Antibody variants against a PilZ domain-containing protein

The target is a PilZ domain-containing protein: MDDELRRARVPQGAQASFADVRVGVMRIGVGAGRALAQIAVRSPRGEDVLRVDLGDAIDLHGAGMLHVDDVEGEPGTSAGVVTFTFHPA

The starting antibody Fv, numbered sequentially along each chain: VH: EVQLVQSGAEVKKPGESLKISCKGSGYSFNWYKTGWVRQMPGKGLEWMGIILALYGLIRYSPSFQGQVTISADKSITTAYLQWSSLKASDTAMYYCARKDIGRSGSALDLWGQGTLVTVSS VL: DIVMTQTPLSSPVTLGQPASISCRSSQSVRDVFGKDQLSWLQQRPGQPPRLLIYEASNRFSGVPDRFSGSGAGTDFTLKISRVEAEDVGVYYCMQTYYRPYTFGGGTKVEIK

Structure prediction before any mutation:
């Protein structure tokens, strides 16, 4: 659990897999003094589209918890990245 | 069951210290942000601040910065609200609440039962 | 800070009749993805608040369908289609887009 936790930096438009769950960063937008991300979460058990902020955690359809370590974005661009840490169940 | 359970009512005098608690159970408490809300007698709700216990990340409302301390002990899934020197104007009901993500927007979807703090001479 | 203004302050209603509560924010609470970060809370007498509506119009799990939310940007409405005795209490709007989070002043619903 310590140094073996999976971390991933996922740019806008990209995806990563955590166990059998795919997580895609659909959009990153900057407003109210911070960057926010819209993510898609897909697995055999379903699909969700979620809005996430720094420090949010997501239950990946029972496969584990995905923490949003950071959301980086620039106003007026489509560039950006979300940093995740996955904690398997 | 999924719940937030707060410590019991307190009767204090001005100048005394106080630390009240909010224990989460039935869910991954350390992964969720927990906020504190004040309700003065006969008044509405006021946002005080929020903590992510996992990393000890705290954000205060400007009105409460320097007035209270928010903390957590992740080993017992408990958040705290603390005063070093109570004032009569601190008399209020204090609630903790969980901030949800993705499934309920940024809403506060789980609330503790409240802790009544009475500060009087 | 974003000011949330609720009207009316008090809404006495005959049982079985509708109630309508207004909330106006001093700035748009629509986030960068077009979602209004506006929720409605109910506080029954002697109880903690509970979530009714999130993102302006989505009913939280377990909330009766007589509760509905509408509006966008700066103007929002909570409606109770047929007020029941258990609906007595104070209703608050809350925005969670700008920091700090802020609440409306509350609207007391009571049976007349």
């Amino acid at each position: 659990m310590d140094d073996e936790l999976r971390r991933a930096r996922v740019p806008q438009g990209a995806q990563a897999s955590f166990a059998d769950v795919r997580v895609g960063v659909m959009r990153i937008g900057v407003g109210a003094g911070r960057a926010l991300a819209q993510i898609a979460v897909r697995s055999p058990r379903g699909e969700d589209v979620l809005r996430v902020d720094l420090g949010d955690a997501i239950d990946l359809h029972g496969a584990g918890m995905l923490h949003v370590d950071d959301v980086e974005g620039e106003p007026g661009t489509s560039a950006g990245v979300v940093t995740f840490t996955f904690h398997p169940a | 069951e999924v719940q937030l359970v707060q410590s019991g009512a307190e009767v204090k005098k001005p100048g005394e210290s106080l630390k009240i608690s909010c224990k989460g159970s039935g869910y991954s408490f350390n992964w969720y942000k927990t906020g504190w809300v004040r309700q003065m007698p006969g008044k509405g709700l006021e946002w005080m601040g929020i903590i992510l216990a996992l990393y000890g990340l705290i954000r205060y409302s400007p009105s409460f910065q320097g007035q209270v301390t928010i903390s957590a002990d992740k080993s017992i899934t408990t958040a705290y609200l603390q005063w070093s020197s109570l004032k009569a104007s601190d008399t209020a009901m204090y609630y903790c609440a969980r901030k949800d993500i993705g499934r309920s927007g940024s809403a506060l979807d789980l609330w503790g039962q409240g802790t009544l703090v009475t500060v009087s001479s | 800070d974003i000011v949330m203004t609720q009207t009316p302050l008090s809404s006495p209603v005959t049982l079985g009749q509708p109630a309508s509560i207004s909330c106006r924010s001093s700035q748009s609470v629509r986030d960068v993805f077009g979602k209004d970060q506006l929720s409605w809370l109910q506080q029954r007498p002697g109880q903690p608040p509970r979530l009714l509506i999130y993102e302006a119009s989505n009913r939280f799990s377990g909330v009766p369908d007589r509760f509905s939310g509408s509006g966008a940007g700066t103007d929002f409405t909570l409606k109770i289609s047929r007020v029941e005795a258990e609906d007595v209490g104070v209703y608050y709007c809350m925005q969670t887009y700008y920091r700090p989070y802020t609440f409306g002043g509350g609207t007391k619903v009571e049976i007349k």

All structures and binding outcomes here are computed predictions, and none is an experimental measurement.

Problem: The starting antibody is the first reference, the design a candidate must beat. This candidate changes light-chain tyrosine 98 to phenylalanine and light-chain arginine 99 to lysine. Tyr98 rests against target Ala32, while Arg99 forms a salt bridge with target Asp53 and lies against the like-charged target Arg34. Is the predicted effect on binding a gain, a loss or neutral?

Solution: Neutral, so the reference stays. Phe98 still meets Ala32, and Lys99 keeps the salt bridge while remaining near Arg34. Preserving the ring and the positive charge appears to be enough.

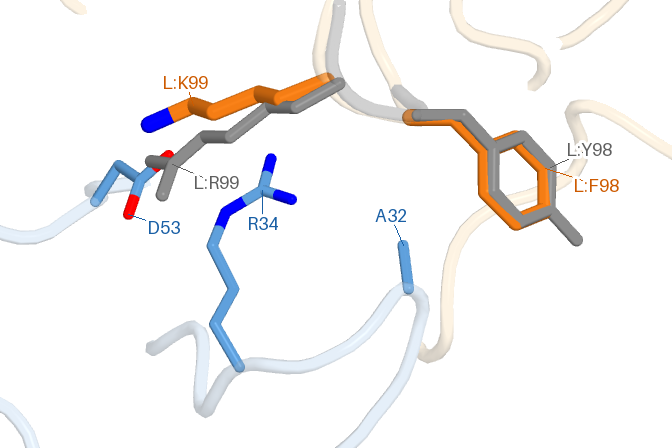
Light-chain tyrosine 98 to phenylalanine and arginine 99 to lysine, with old side chains in gray, new ones in orange, and target Ala32, Arg34 and Asp53 in blue. Only one of the repeated predictions is pictured each time, with dashes for its possible hydrogen bonds; some don't hold up in repeat predictions, and the text doesn't count them.

Problem: Heavy-chain Leu52, in CDR-H2, sits against target Gly55. With leucine 52 to glutamine, is the antibody predicted to become less sticky toward the target?

Solution: No, it is predicted to be far stickier, and this candidate becomes the reference. Gln52 hydrogen-bonds to the backbone of target Gly55 and to target His67. Its amide probably satisfies polar groups that leucine cannot.

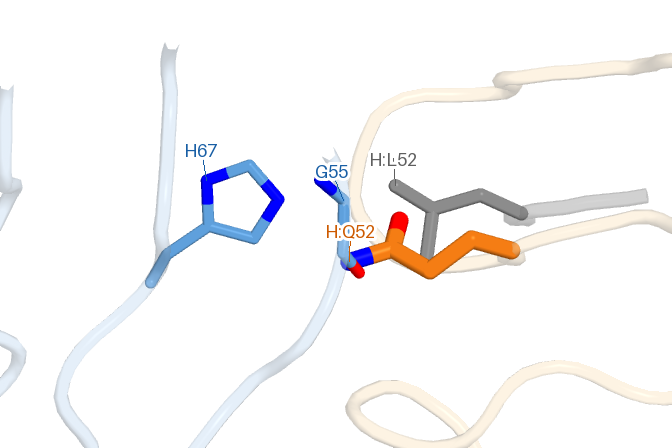
Heavy-chain leucine 52 to glutamine, beside target Gly55 and His67.

Problem: Heavy-chain Gly102, in CDR-H3, only grazes target Leu50 and Arg51. After glycine 102 to arginine, is the antibody expected to hold on as well as before?

Solution: No, its predicted hold is far weaker, and the reference stands. The candidate cannot be placed reliably on the target, so its contacts offer no explanation. A long, charged side chain may be hard to accommodate among this reference's other residues.

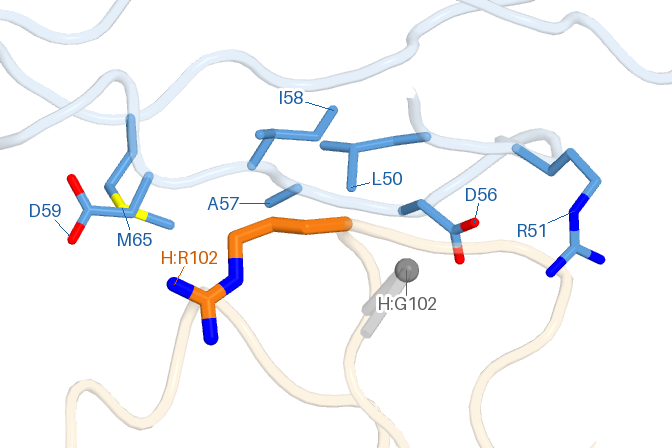
Heavy-chain glycine 102 to arginine, laid onto the reference pose near target Leu50, Arg51, Asp56 and Asp59.

Problem: Light-chain Tyr98, in CDR-L3, touches target Ala32. Where does the prediction sort tyrosine 98 to leucine: stronger binder, weaker binder or no change?

Solution: A much weaker predicted binder, with no dependable model of the complex. Tyr98 stays. Since phenylalanine is tolerated here in the first candidate, a flat aromatic ring seems to supply something that a branched hydrophobic side chain does not.

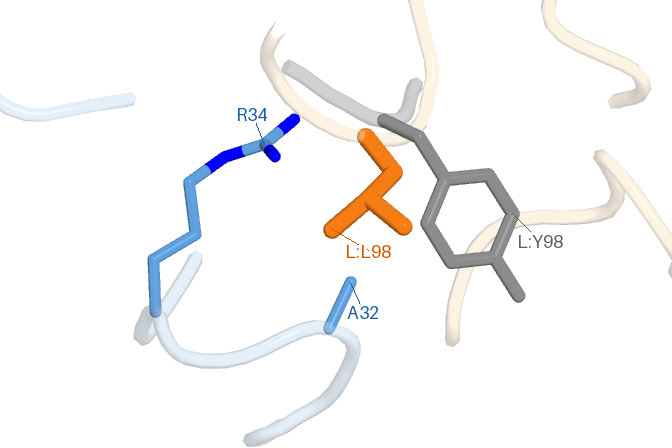
Light-chain tyrosine 98 to leucine, with target Ala32 and Arg34.

Problem: Light-chain Phe33, in CDR-L1, lies across target Arg27, Leu36, Ala37, Gln38 and Arg51. Is a gain, a loss or no change expected from phenylalanine 33 to aspartate?

Solution: A large loss in predicted binding, so Phe33 is kept. How this candidate would dock is uncertain. A small, charged carboxylate probably cannot replace a ring that covers so much of the target's strands, even with arginines nearby.

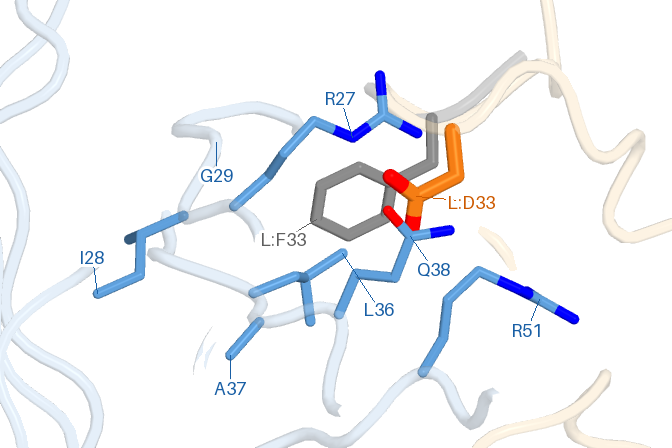
Light-chain phenylalanine 33 to aspartate, overlaid on the reference pose with target Arg27, Leu36, Gln38 and Arg51.

Problem: Light-chain Tyr97, in CDR-L3, contacts target Gly31 and Ala32 and makes a backbone hydrogen bond to target Arg34. If tyrosine 97 to phenylalanine goes in, is the modelled complex more or less stable?

Solution: Less stable in the prediction, and the mutation is dropped. Phe97 keeps those interactions and adds target Leu36, while light-chain Phe33 picks up target Ile28. The missing hydroxyl seems to matter, but the contacts do not show why.

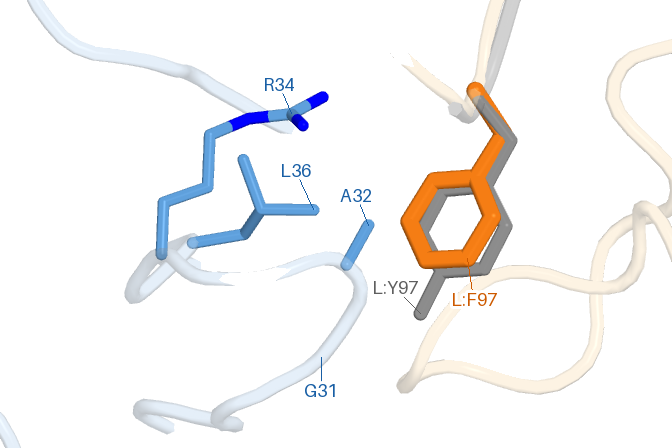
Light-chain tyrosine 97 to phenylalanine, among target Gly31, Ala32, Arg34 and Leu36.

Problem: Light-chain Asp31, in CDR-L1, forms a salt bridge with target Arg51. Which label fits aspartate 31 to glutamate for predicted binding: gain, loss or neutral?

Solution: Neutral, and Asp31 remains. The longer Glu31 touches Arg51 without the salt bridge, and light-chain Phe33 gains contact with target Ile28. Either this charge pair contributes little or the added packing makes up for it.

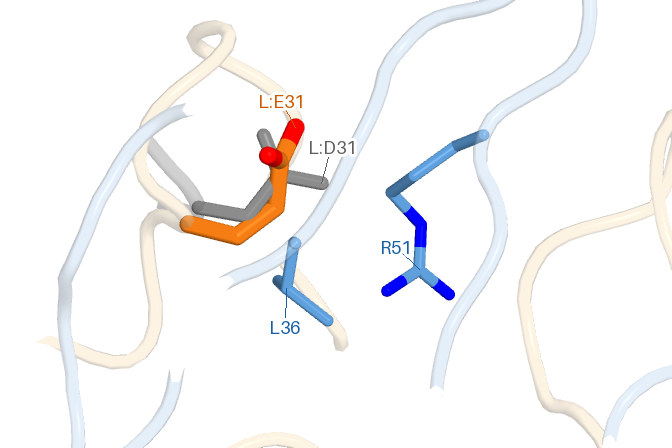
Light-chain aspartate 31 to glutamate, near target Leu36 and Arg51.

Problem: Light-chain Lys35, in CDR-L1, has no consistent contact with the target. Does lysine 35 to aspartate make the modelled antibody less sticky?

Solution: No, it is predicted to be about equally sticky, and the reference is unchanged. Asp35 reaches target Arg51 and forms a salt bridge. That arginine already pairs with light-chain Asp31, which may leave little for another acid to add.

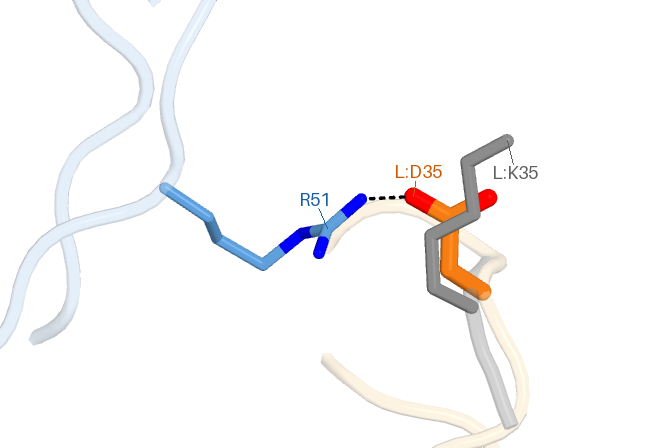
Light-chain lysine 35 to aspartate, with target Arg51.

Problem: Light-chain Tyr97 meets target Gly31, Ala32 and Arg34, and light-chain Arg99 pairs with target Asp53 beside Arg34. With tyrosine 97 to arginine and arginine 99 to lysine together, is the predicted hold as good as before?

Solution: No, it is predicted to be far poorer, and neither mutation is kept. No trustworthy bound arrangement emerges. Lys99 is tolerated in the first candidate, so suspicion falls on Arg97, which trades a ring for positive charge near target Arg34, although it is not tested alone.

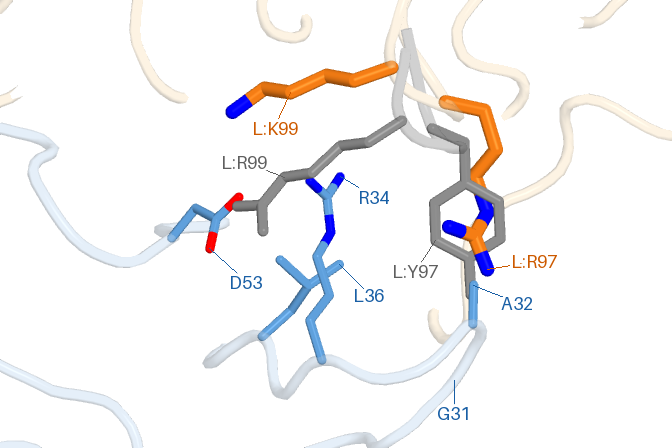
Light-chain tyrosine 97 to arginine and arginine 99 to lysine, with target Gly31, Ala32, Arg34 and Asp53.

Problem: Light-chain Val32, in CDR-L1, leans on target Gly29, Val30 and Leu36. Which predicted bin takes valine 32 to proline: stronger binder, weaker binder or no change?

Solution: Stronger predicted binder, and Pro32 joins Gln52 in the reference. Proline touches only Gly29 in this model, so extra contact does not explain the gain. Its ring restricts the backbone and may steady the loop that presents light-chain Phe33.

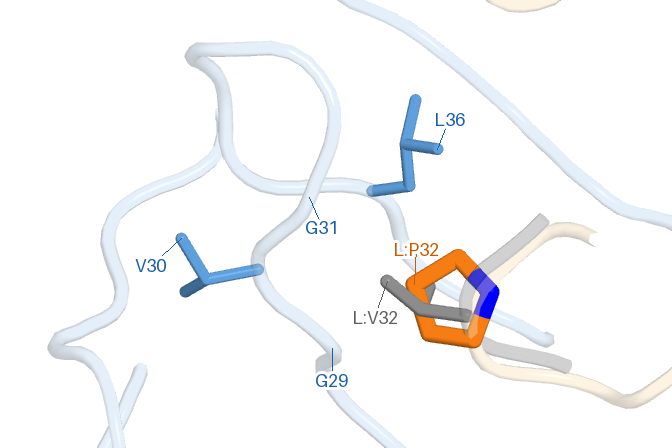
Light-chain valine 32 to proline, facing target Gly29, Val30, Gly31 and Leu36.

Problem: Heavy-chain Gly102 lightly brushes target Leu50 and Arg51. Gain, loss or no change in computed binding from glycine 102 to alanine?

Solution: No real change, so the mutation is set aside. Ala102 scarcely reaches Leu50. Elsewhere, light-chain Asp31 settles against target Arg51 and heavy-chain Ile101 loses target Ala57. A methyl group seems to fit without doing useful work.

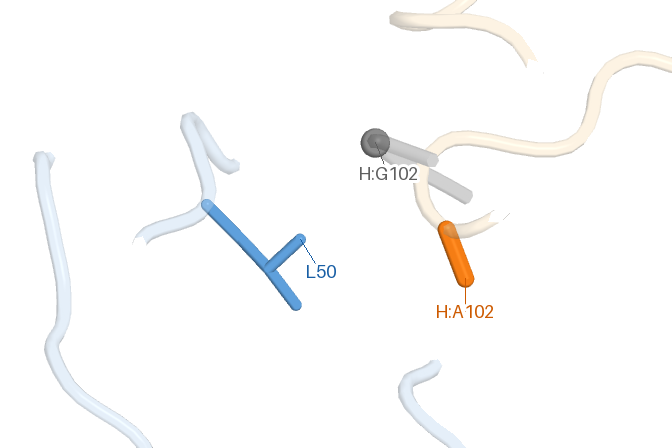
Heavy-chain glycine 102 to alanine near target Leu50, with the reference laid onto the candidate's pose.

Problem: Heavy-chain Ile101, in CDR-H3, contacts target Ala57 and Ile58. Light-chain Phe33 covers target Arg27 through Gly29, Leu36 through Gln38, and Arg51. If isoleucine 101 to tryptophan and phenylalanine 33 to glutamine both go in, is the complex expected to be more or less stable?

Solution: Far less stable by prediction, so the reference stands. The antibody's placement is unresolved. Glutamine may give up the ring's broad packing, and tryptophan may crowd CDR-H3, but the two effects cannot be separated here.

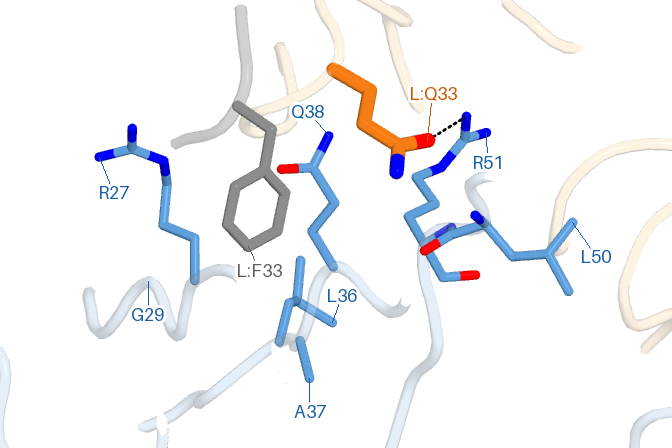
Light-chain phenylalanine 33 to glutamine, with target Arg27, Gly29, Leu36, Gln38 and Arg51.

Problem: Heavy-chain Tyr55, in CDR-H2, rests against target His67 and hydrogen-bonds to target His87. Is tyrosine 55 to histidine a gain, a loss or neutral for predicted binding?

Solution: Neutral, and Tyr55 stays. His55 keeps the contact with His67 but lacks the hydrogen bond, suggesting that this bond is dispensable and that a smaller ring serves about as well.

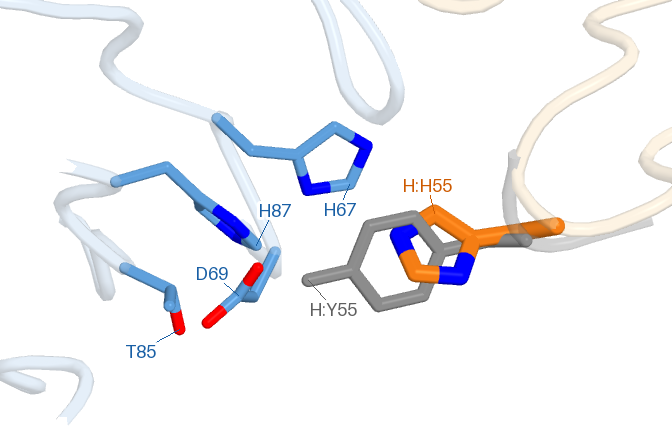
Heavy-chain tyrosine 55 to histidine, near target His67, Asp69, Thr85 and His87.

Problem: In the reference carrying light-chain Pro32, the neighboring Phe33 spans the target strands around Ile28, Leu36 and Arg51. Is phenylalanine 33 to aspartate predicted to make this antibody less sticky?

Solution: Yes, far less sticky in the prediction, again without a reliable docked structure. Phe33 is retained. The same result with either valine or proline next door points to a need for the large nonpolar side chain itself.

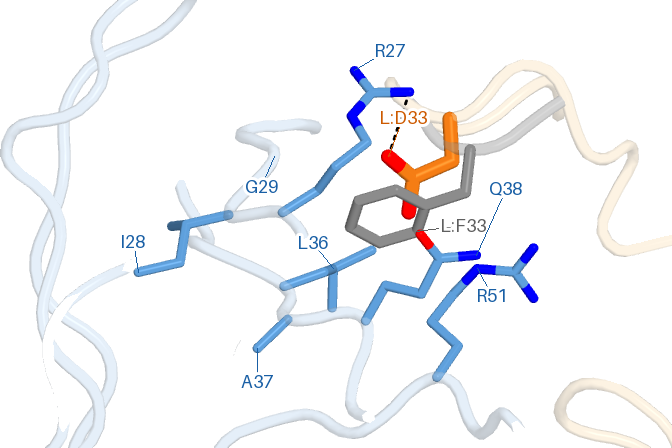
Light-chain phenylalanine 33 to aspartate, among target Arg27, Ile28, Gly29, Leu36 and Arg51.

Problem: Heavy-chain Trp31, in CDR-H1, lies against target Ala57, Met65 and His87, and heavy-chain Lys99, in CDR-H3, forms a salt bridge with target Asp56. With tryptophan 31 to arginine and lysine 99 to arginine, does the modelled antibody hold on as well?

Solution: No, its predicted hold is much weaker, and both mutations are dropped. Arg31 touches Met65 and pairs with target Asp59, but leaves Ala57 and His87. Arg99 keeps the Asp56 bridge while bringing its charge close to target Arg51. Heavy-chain Gln52 loses its bond to target His67, though light-chain Pro32 gains target Leu36. Lost aromatic packing, repulsion and the broken hydrogen bond could each outweigh the new salt bridge.

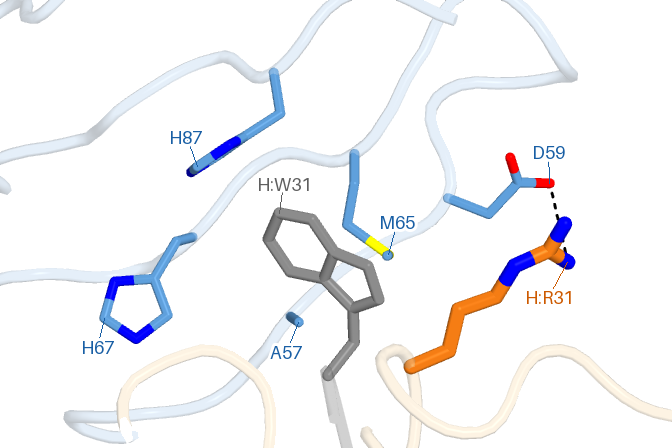
Heavy-chain tryptophan 31 to arginine, with target Ala57, Asp59, Met65, His67 and His87.

Problem: Heavy-chain Lys33, in CDR-H1, hydrogen-bonds to the backbone of target Leu54, touches target Gly55 and pairs with target Asp56. Heavy-chain Gly102 skims target Leu50 and Arg51. How does the prediction sort lysine 33 to tryptophan combined with glycine 102 to arginine: stronger binder, weaker binder or no change?

Solution: Stronger predicted binder, and both mutations enter the reference. Trp33 lies against Gly55, with hydrogen bonds to its backbone and to Asp56. Arg102 forms a salt bridge with target Asp48, runs along Leu50 and hydrogen-bonds to the backbone of target Asp59. Heavy-chain Ile101 loses target Ala57, and heavy-chain Ser106 loses its hydrogen bond to Arg51.

Arg102 alone is strongly unfavorable in an earlier reference, so its value appears to depend on context. Removing the charge of Lys33 may make another positive residue easier to accept. However, light-chain Pro32 is now present too, and Trp33 is not tested alone, so the credit cannot be divided.

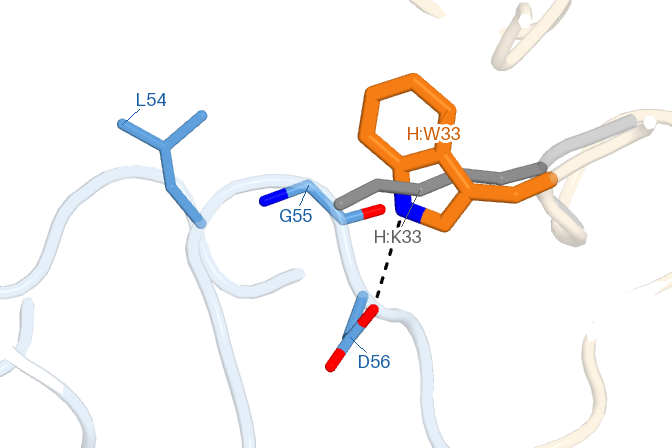
Heavy-chain lysine 33 to tryptophan, beside target Leu54, Gly55 and Asp56.

Problem: Heavy-chain Tyr32, in CDR-H1, makes only glancing contact with target Met65. Does tyrosine 32 to leucine bring a predicted gain, loss or no change?

Solution: No appreciable change, and Tyr32 stays. Leu32 just reaches target Ala57, while heavy-chain Ile101 gains contact with target Ile58. Neither side chain at position 32 engages the target much, which probably explains the tolerance.

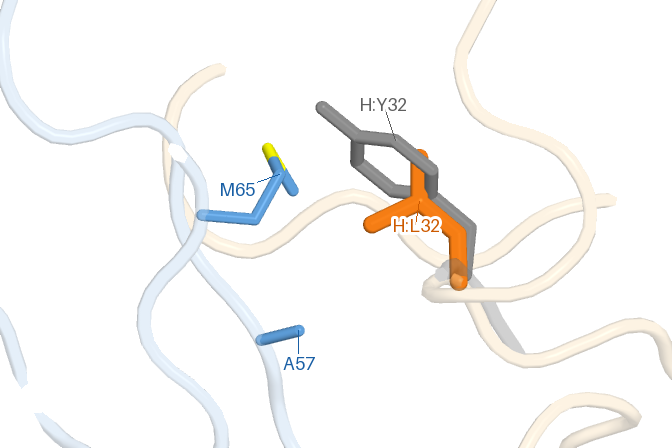
Heavy-chain tyrosine 32 to leucine, near target Ala57 and Met65.

The best design overall carries heavy-chain lysine 33 to tryptophan, leucine 52 to glutamine and glycine 102 to arginine, plus light-chain valine 32 to proline. It is predicted to bind far better than the starting antibody, and its interface is modelled with confidence.

Its sequence is: VH: EVQLVQSGAEVKKPGESLKISCKGSGYSFNWYWTGWVRQMPGKGLEWMGIIQALYGLIRYSPSFQGQVTISADKSITTAYLQWSSLKASDTAMYYCARKDIRRSGSALDLWGQGTLVTVSS VL: DIVMTQTPLSSPVTLGQPASISCRSSQSVRDPFGKDQLSWLQQRPGQPPRLLIYEASNRFSGVPDRFSGSGAGTDFTLKISRVEAEDVGVYYCMQTYYRPYTFGGGTKVEIK

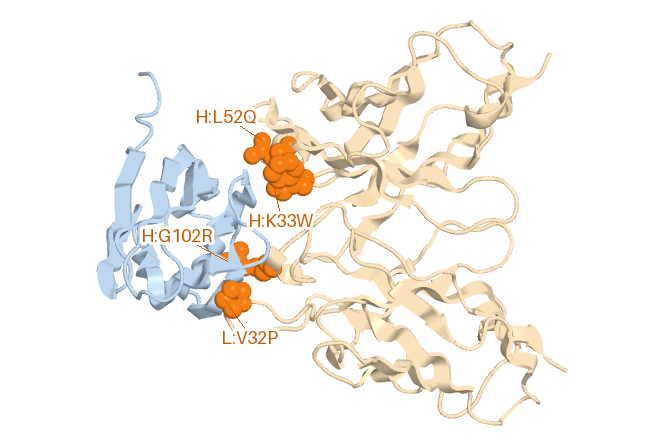
The whole final complex, with the target in pale blue, the antibody in pale orange, and side chains that differ from the start as orange spheres.

On the light chain, the predictions favor aromatic rings: Phe33 across the target strands around Leu36, Tyr97 with its hydroxyl retained beside target Gly31 and Ala32, and tyrosine or phenylalanine at position 98. Proline is preferred to valine at position 32, and either arginine or lysine at position 99 can pair with target Asp53.

On the heavy chain, they favor hydrogen-bonding partners for the target's Gly55, Asp56 and His67, most clearly Gln52. Trp33 and Arg102 are favored as a pair, with the arginine reaching target Asp48. The best design also keeps Trp31 against target Met65 and Lys99 paired with target Asp56.

The predictions argue against aspartate at light-chain position 33, leucine at light-chain position 98, and arginines at heavy-chain positions 31 and 99 together. They also suggest judging each added charge together with its neighbors, since a new salt bridge does not reliably improve predicted binding to this target.